# Mutating a minibinder against a Thiohalocapsa globin

The target was a globin domain-containing protein from Thiohalocapsa.

Target sequence: MTSEQIAAVRTSWEQLRPISEQTAFQLYTRLFELHPELQHLFKTDTREQGHKLLAMLDTAVASLEDFDTLSTDIRDLGDRHLAYGVRVEHYALFEDALHWALSHGLGERYTPDVATAWRALFGRLADTMRGHTAYAHGSTPQASAS

Starting binder: NDEIDDRINDLEDQILAALREARRIGGSSAEVNALYDRAEELAEELEEALGQTDSERHFFALTILILVVAIRRRARRQ

Modelled complex:
């Protein structure tokens, strides 16, 4: 991530923080409305899941520089845990719901640059889950409705 | 089973709490380094516990392990 992207994520996160619990609740409501089959991935109720998500994002946003410096160790971790049932397609659906929730909470402040910065953060997390840097640049089109 | 799943949930919360407290204090004091060491110990327990259950139900566990790896290495340099 560039220094400008790091700043964009941190600034937008501080702007979201006063309404972050409501935003997390809206994320899970949207996710389960669109994808009810994903409810089994979450052991605790929606409010506890929202609090855990916010704690994780707080930690990730505070540590954005550390993601760039430890990518090898992070990939080794992903390779060790490919069998733990986290599926890239489930993560993508969660990520889409998260981007919707960020857009809803930030409104006009969720500019294309802010959105790109948040996608860069989740792109790094997704790369770790694959155990390989598959998305150095560019993206693969998703399957269209047929 | 439910006991292992509850243990995993507790480990996740304890890891995030330790990382938050270390961040709140800041710097490289012995107290901060002990919190990072604590988070690493808990992460090892989390990995072990994940191997004992259907980890598909623990959506956040790998992300939390990634956070510990990404943050932690300074705790051992005291």
């Amino acid at each position: 991530m560039t220094s400008e992207q790091i700043a964009a994520v941190r600034t937008s996160w501080e702007q979201l923080r006063p309404i972050s619990e409501q935003t997390a609740f809206q994320l899970y409501t949207r996710l389960f409305e669109l994808h009810p089959e994903l409810q089994h991935l979450f052991k605790t109720d929606t409010r506890e899941q929202g609090h855990k998500l916010l704690a994780m994002l707080d930690t990730a946003v505070a540590s954005l520089e550390d993601f760039d410096t430890l990518s090898t160790d992070i990939r080794d971790l992903g390779d060790r845990h490919l069998a733990y049932g986290v599926r890239v397609e489930h993560y993508a659906l969660f990520e889409d719901a998260l981007h919707w929730a960020l857009s809803h909470g930030l409104g006009e402040r969720y500019t294309p640059d802010v959105a790109t910065a948040w996608r860069a953060l989740f792109g790094r997390l997704a790369d770790t889950m694959r155990g390989h840097t598959a998305y150095a640049h560019g993206s693969t089109p998703q399957a269209s409705a047929s | 089973n439910d006991e292992i799943d509850d243990r995993i949930n507790d480990l996740e919360d304890q890891i995030l709490a330790a990382l938050r407290e270390a961040r709140r204090i800041g710097g490289s004091s012995a107290e901060v380094n002990a919190l990072y060491d604590r988070a690493e110990e808990l992460a090892e327990e989390l990995e072990e516990a994940l191997g004992q259950t259907d980890s598909e139900r623990h959506f956040f566990a790998l992300t939390i392990l990634i956070l510990v790896v990404a943050i932690r290495r300074r705790a051992r340099r005291q």

All structures and effects on binding described here were predicted by computation, not measured.

## Arg57 to Ala, Phe60 to His

In silico, alanine in place of the binder's Arg57 and histidine in place of Phe60 raised affinity. Loop residue Arg57 had only grazed the target, whereas Ala57 rested on target Lys43. At the start of helix 3, His60 kept most of the phenylalanine's packing and added a hydrogen bond to target Tyr28. A polar ring plausibly suited this pocket, though neither mutation was tested alone. This variant became the working design.

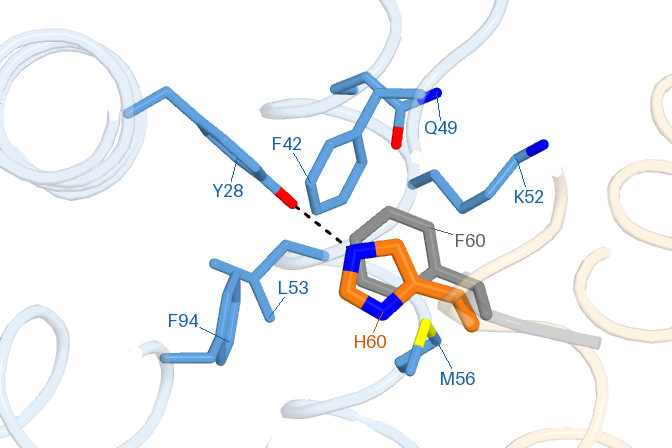
Histidine (new side chain, orange) in place of Phe60 (old, gray), with target residues including Tyr28, Phe42 and Phe94 in blue. Only one of the repeated predictions is pictured each time, with dashes for its possible hydrogen bonds; a bond that most other predictions lack is treated as absent in the text.

## Asp13 to Gln, Ala57 to Tyr

With glutamine in place of Asp13 and tyrosine in place of Ala57, the binder lost predicted affinity relative to the working design. On helix 1, Gln13 removed a like-charge approach to target Glu48 but gave up a salt bridge to target Lys52. Tyr57 added packing on target His40 and Leu41, while binder Leu50 left target Tyr84. The losses apparently outweighed the gains.

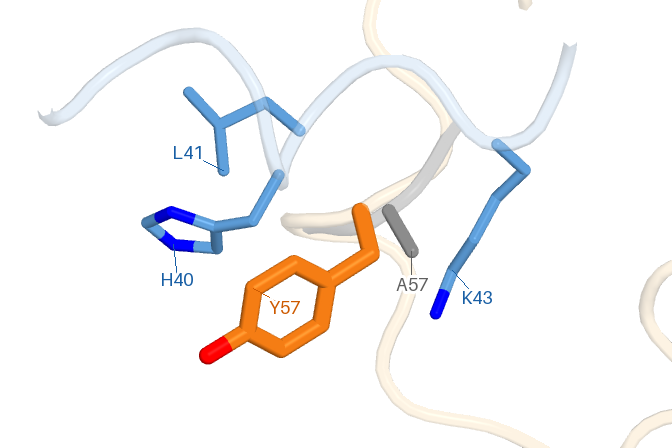
Tyrosine in place of Ala57, beside target His40, Leu41 and Lys43.

## Leu50 to Val, Phe59 to Met

Introducing valine in place of Leu50 and methionine in place of Phe59 gave a steep decline in predicted binding. Val50, on helix 2, still reached target Tyr84. In the loop, Phe59 had nestled among target Leu41, Phe42, His90, Tyr91 and Phe94. Methionine lost the first two, along with backbone hydrogen bonds to Leu41 and Tyr91. A flexible chain was probably a poor substitute for a flat ring in this aromatic pocket.

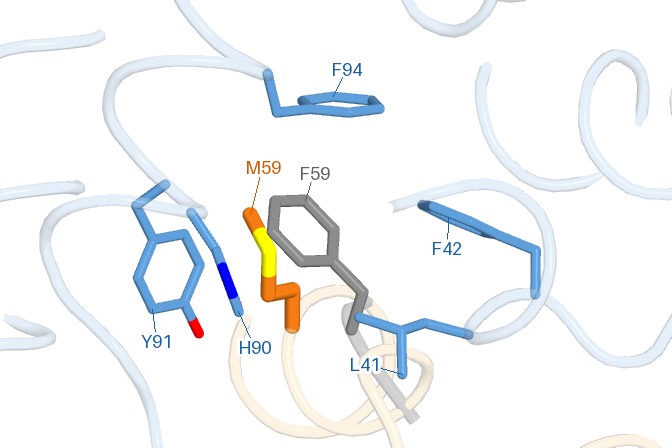
Methionine in place of Phe59, among target Leu41, Phe42, His90, Tyr91 and Phe94.

## Asp54 to Trp, Arg74 to His

In the model, tryptophan in place of Asp54 and histidine in place of Arg74 lowered affinity sharply. Loop residue Asp54 had made no lasting contact, and tryptophan merely brushed target Arg87. On helix 3, Arg74's salt bridge with target Asp66 became a hydrogen bond, possibly a poor trade since histidine is mostly neutral. Binder Arg23 and Ala57 also lost contacts with target Thr59 and Lys43, respectively.

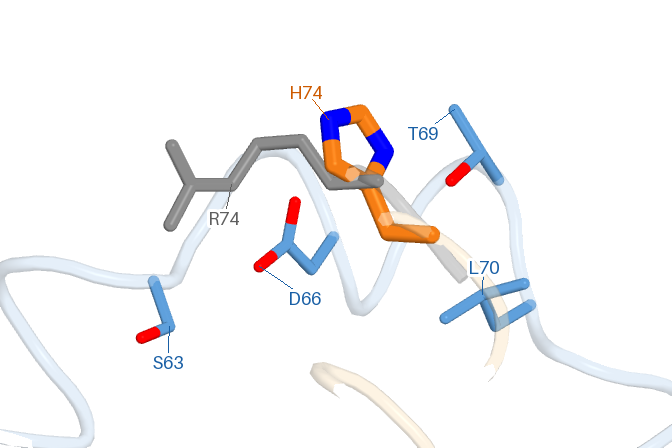
Histidine in place of Arg74, near target Ser63, Asp66 and Thr69.

## Glu12 to Val, Ser55 to Thr, Leu67 to Phe

After receiving valine in place of Glu12, threonine in place of Ser55 and phenylalanine in place of Leu67, the binder showed a large loss in computed affinity. Loop residue Thr55 gained a hydrogen bond to the backbone of target Tyr84, and the new ring on helix 3 reached target Met56 and Leu125. Helix 1, however, lost Glu12's salt bridge and Asn9's hydrogen bond to target Lys52, plus Arg23's bond to target Thr59. Either the missing charge or crowding by the ring could have been responsible.

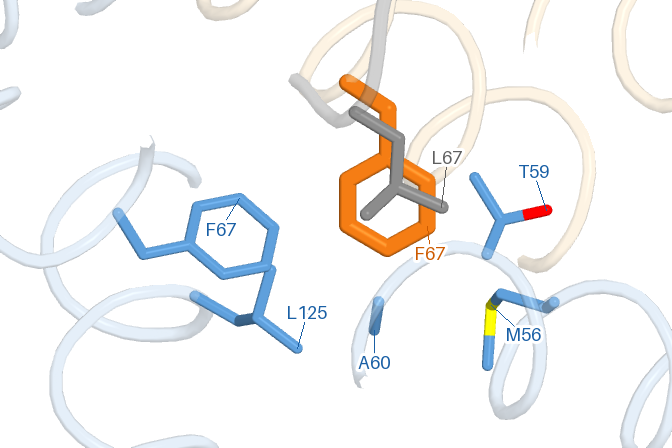
Phenylalanine in place of Leu67, near target Met56, Phe67 and Leu125.

## Leu67 to Ile, Arg73 to Met

Putting isoleucine in place of Leu67 and methionine in place of Arg73, both on helix 3, brought a decline in predicted binding. Ile67 touched the same target residues as leucine: Thr59, Ala60 and Phe67. Met73 packed against target Leu70 and Asp73, whereas arginine had made little contact. Binder Phe59 lost its backbone hydrogen bond to target Tyr91, but otherwise the contacts did not explain the decline.

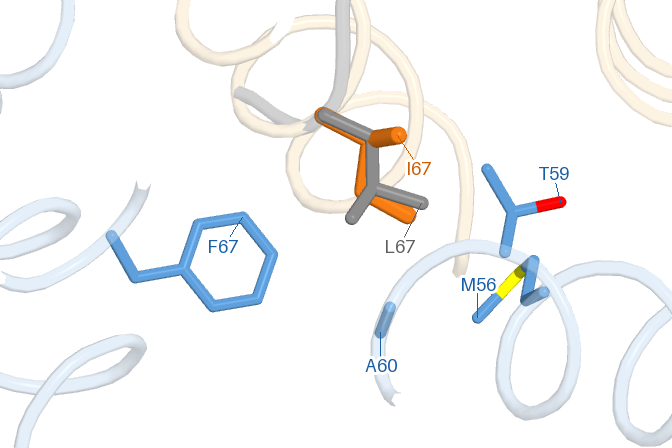
Isoleucine in place of Leu67, beside target Thr59, Ala60 and Phe67.

## His58 to Asp, Phe59 to Ala

Aspartate in place of His58 and alanine in place of Phe59 were predicted to cut affinity substantially. His58 had only skimmed the target, so it had little contact to lose. Its loop neighbor Ala59 gave up the ring's packing and the backbone hydrogen bonds, leaving a faint touch on target Tyr91. The emptied pocket was the likeliest cause, and new helix 3 contacts with target Leu70 and Leu125 did not compensate.

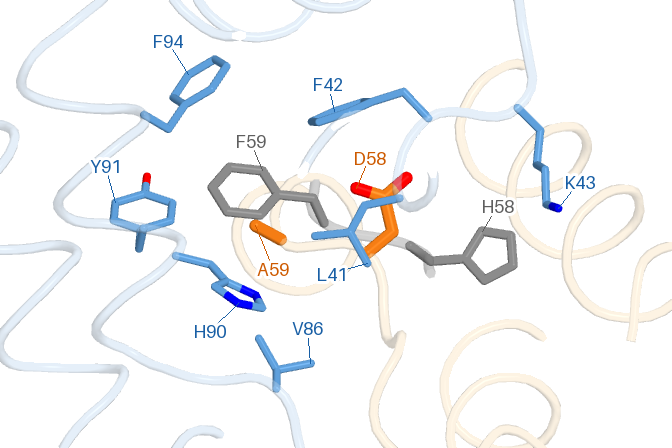
Alanine in place of Phe59 and aspartate in place of His58, near target Leu41, Phe42 and Tyr91.

## Asn9 to Asp, Leu62 to Pro, Ala70 to Leu

With aspartate in place of Asn9, proline in place of Leu62 and leucine in place of Ala70, the binder roughly matched the working design in predicted affinity. On helix 1, Asp9 exchanged hydrogen bonds for a salt bridge with target Lys52, although it sat near the like-charged target Glu48. The new leucine on helix 3 reached target Phe67, Leu70 and Ile74. Pro62 lost packing on target Leu77 and His81, and proline can strain a helix, so gains and losses may have cancelled. The variant was not kept.

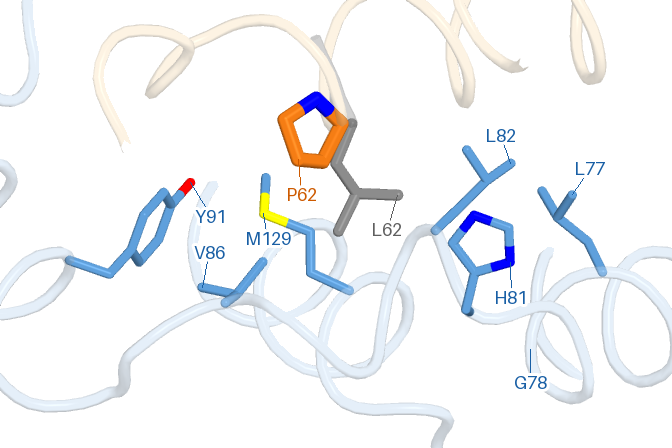
Proline in place of Leu62, near target Leu77, His81, Val86 and Met129.

## Glu12 to Tyr, Arg23 to Lys

Introducing tyrosine in place of Glu12 and lysine in place of Arg23 produced a severe drop in modelled binding. These helix 1 positions had supplied a salt bridge to target Lys52 and a hydrogen bond to target Thr59. Tyrosine lacks the charge and lysine has less reach than arginine, but the binder could not be placed reliably, so any explanation remained a guess.

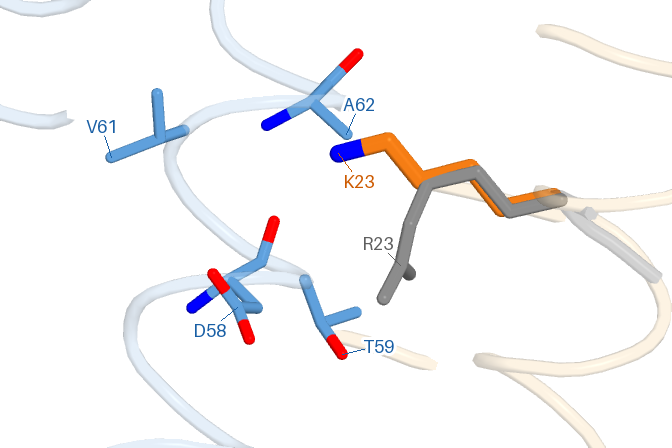
Lysine in place of Arg23, laid onto the earlier design's pose near target Asp58, Thr59 and Ala62.

## Asp5 to Asn, Phe59 to Asn

In silico, asparagine in place of both Asp5 and Phe59 greatly reduced affinity. Asp5, on helix 1, had formed a salt bridge with target Lys43, and Phe59 had filled the aromatic pocket. No trustworthy arrangement of the complex emerged, so the new contacts were unknown. A small polar amide presumably suited that pocket badly, and the lost charge may have added to the cost.

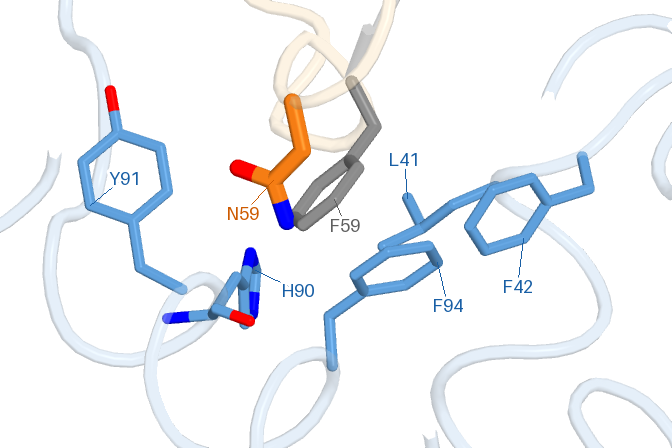
Asparagine in place of Phe59, with target Phe42, His90, Tyr91 and Phe94.

## Phe59 to Pro, His60 to Phe

After taking proline in place of Phe59 and phenylalanine in place of His60, the binder fell far below the working design in expected affinity. Pro59 touched only target Phe42 and lost the backbone hydrogen bonds, which proline cannot donate. Phe60 still lay against target Tyr28 but could not hydrogen-bond to it. Since the starting design had accommodated Phe60, proline was the stronger suspect.

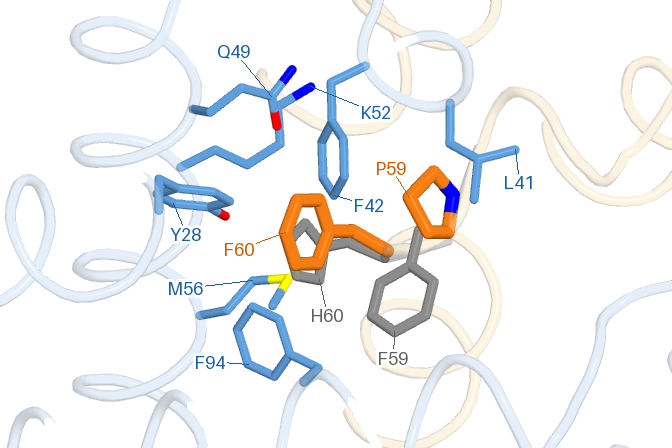
Proline in place of Phe59 and phenylalanine in place of His60, near target Tyr28, Phe42 and Phe94.

## Phe59 to Met, His60 to Ile

Putting methionine in place of Phe59 and isoleucine in place of His60 led to much weaker predicted binding. Met59 again missed target Leu41 and Phe42. Ile60 lost the bond to target Tyr28 and contacted only target Lys52 and Leu53. New salt bridges from binder Arg23 to target Asp58 and from binder Glu56 to target Arg87 apparently could not make up for the missing rings.

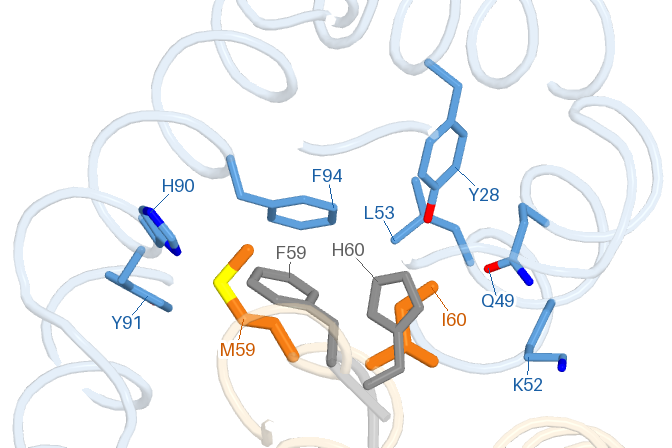
Methionine in place of Phe59 and isoleucine in place of His60, near target Tyr28, Leu53 and Phe94.

## Leu50 to Trp, Ala57 to Gln

In the model, tryptophan in place of Leu50 and glutamine in place of Ala57 lowered affinity. Locally, both added contacts: Trp50 reached target His81 as well as Tyr84, and Gln57 hydrogen-bonded to target Lys43. Binder Asp13, however, lost its salt bridge with target Lys52, hinting that the larger side chains shifted the binder.

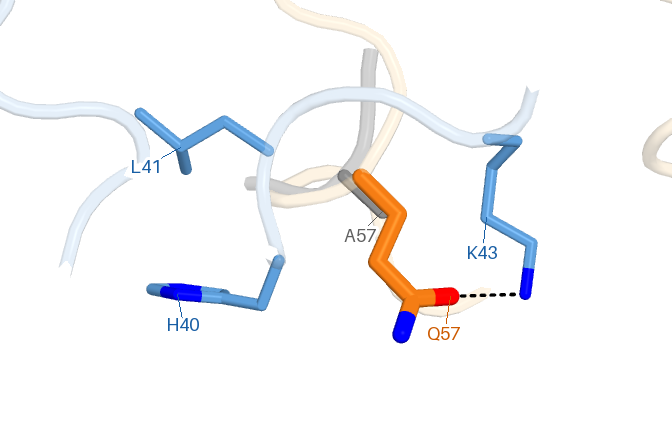
Glutamine in place of Ala57, beside target His40, Leu41 and Lys43.

## Thr63 to Trp, Ile71 to Ser

With tryptophan in place of Thr63 and serine in place of Ile71, the binder stayed about level with the working design in computed affinity. On helix 3, Thr63 had touched target Met56 and Met129, and tryptophan extended into a hydrophobic cavity lined by target Leu53, Met56, Leu57, Phe122 and Leu125. Ser71 largely withdrew from target Ser63, and binder Arg74 lost its salt bridge with target Asp66, perhaps offsetting the extra packing. Neither mutation was carried forward.

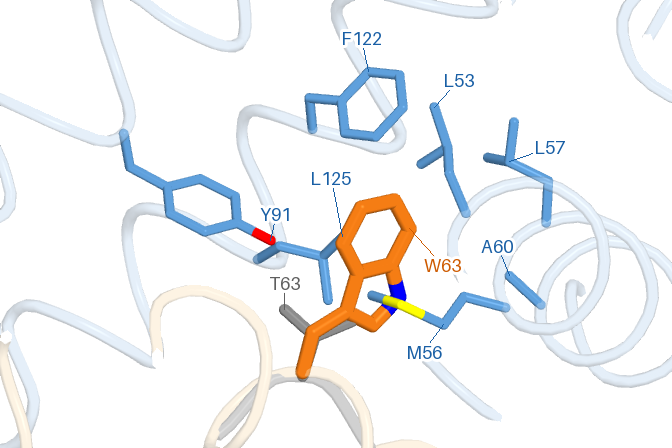
Tryptophan in place of Thr63, among target Leu53, Met56, Phe122 and Leu125.

## Ala57 to Met, Ala70 to Arg

Introducing methionine in place of Ala57 and arginine in place of Ala70 gave a decline in predicted binding. Met57 simply kept the contact with target Lys43. Arg70 added packing and hydrogen bonds to the backbone of target Asp66 and Thr69, but binder Arg23 and Phe59 lost their respective bonds to target Thr59 and Leu41. Fitting a long, charged side chain against target Phe67 and Ile74 may have disturbed the wider interface.

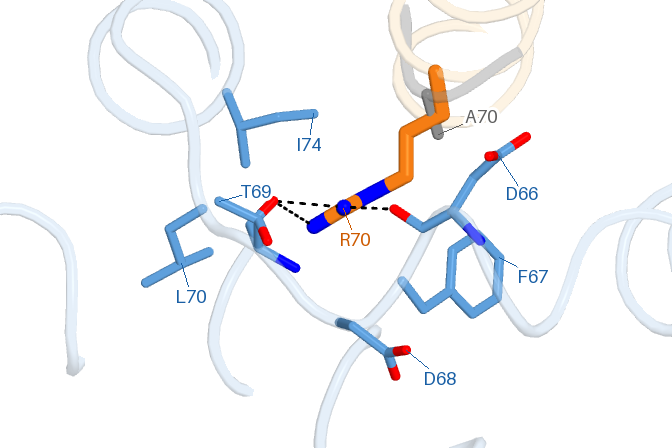
Arginine in place of Ala70, near target Asp66, Phe67, Thr69 and Ile74.

## Asn9 to Asp, Ala70 to Leu, Ile71 to Ala

In silico, aspartate in place of Asn9, leucine in place of Ala70 and alanine in place of Ile71 raised affinity, and all three were kept. Asp9 again formed a salt bridge with target Lys52. Where Ala70 had touched only target Asp66, leucine also covered the target's hydrophobic Phe67 and Leu70. Ala71 scarcely reached target Ser63, while binder Arg74 traded its salt bridge with target Asp66 for a hydrogen bond to the backbone of target Ala62.

The first two mutations had only broken even alongside Pro62. Retaining Leu62, shrinking residue 71 or both could therefore have made the difference.

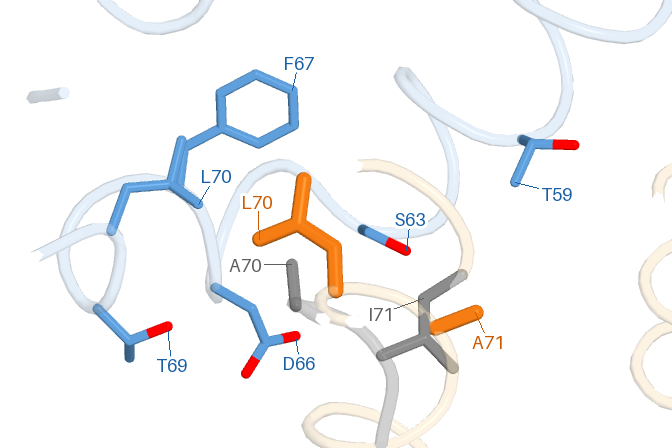
Leucine in place of Ala70 and alanine in place of Ile71, near target Ser63, Asp66, Phe67 and Leu70.

## What the target wanted from a binder

The last variant was the best overall and was predicted to bind far better than the starting design. It carried Asp9, Ala57, His60, Leu70 and Ala71.

Final binder: NDEIDDRIDDLEDQILAALREARRIGGSSAEVNALYDRAEELAEELEEALGQTDSEAHFHALTILILVVLARRRARRQ

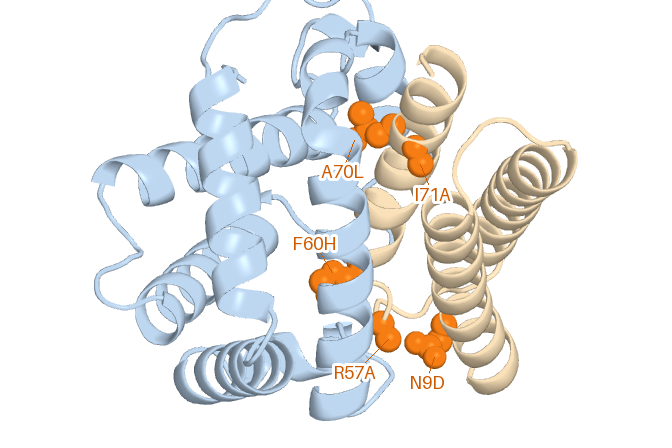
The final complex, with the target pale blue, the binder pale orange and side chains that differ from the start as orange spheres.

The predictions favored a pair of rings on the binder: Phe59 in the aromatic pocket and His60 hydrogen-bonded to target Tyr28. Every variant that replaced Phe59 fared far worse, although each included a second mutation. Along helix 3, they favored aliphatic packing from Leu62, Leu67 and Leu70, with room for bulk at position 63 and no need for it at 71. On helix 1, they favored acidic residues at 9, 12 and 13 around target Lys52, more acids near target Lys43, and Arg23 against target Thr59.

The changes to avoid, judging from these combined mutations, were removing either ring, neutralizing those acids and enlarging Ala57. Extra local contacts often brought no predicted benefit when established ones were lost elsewhere.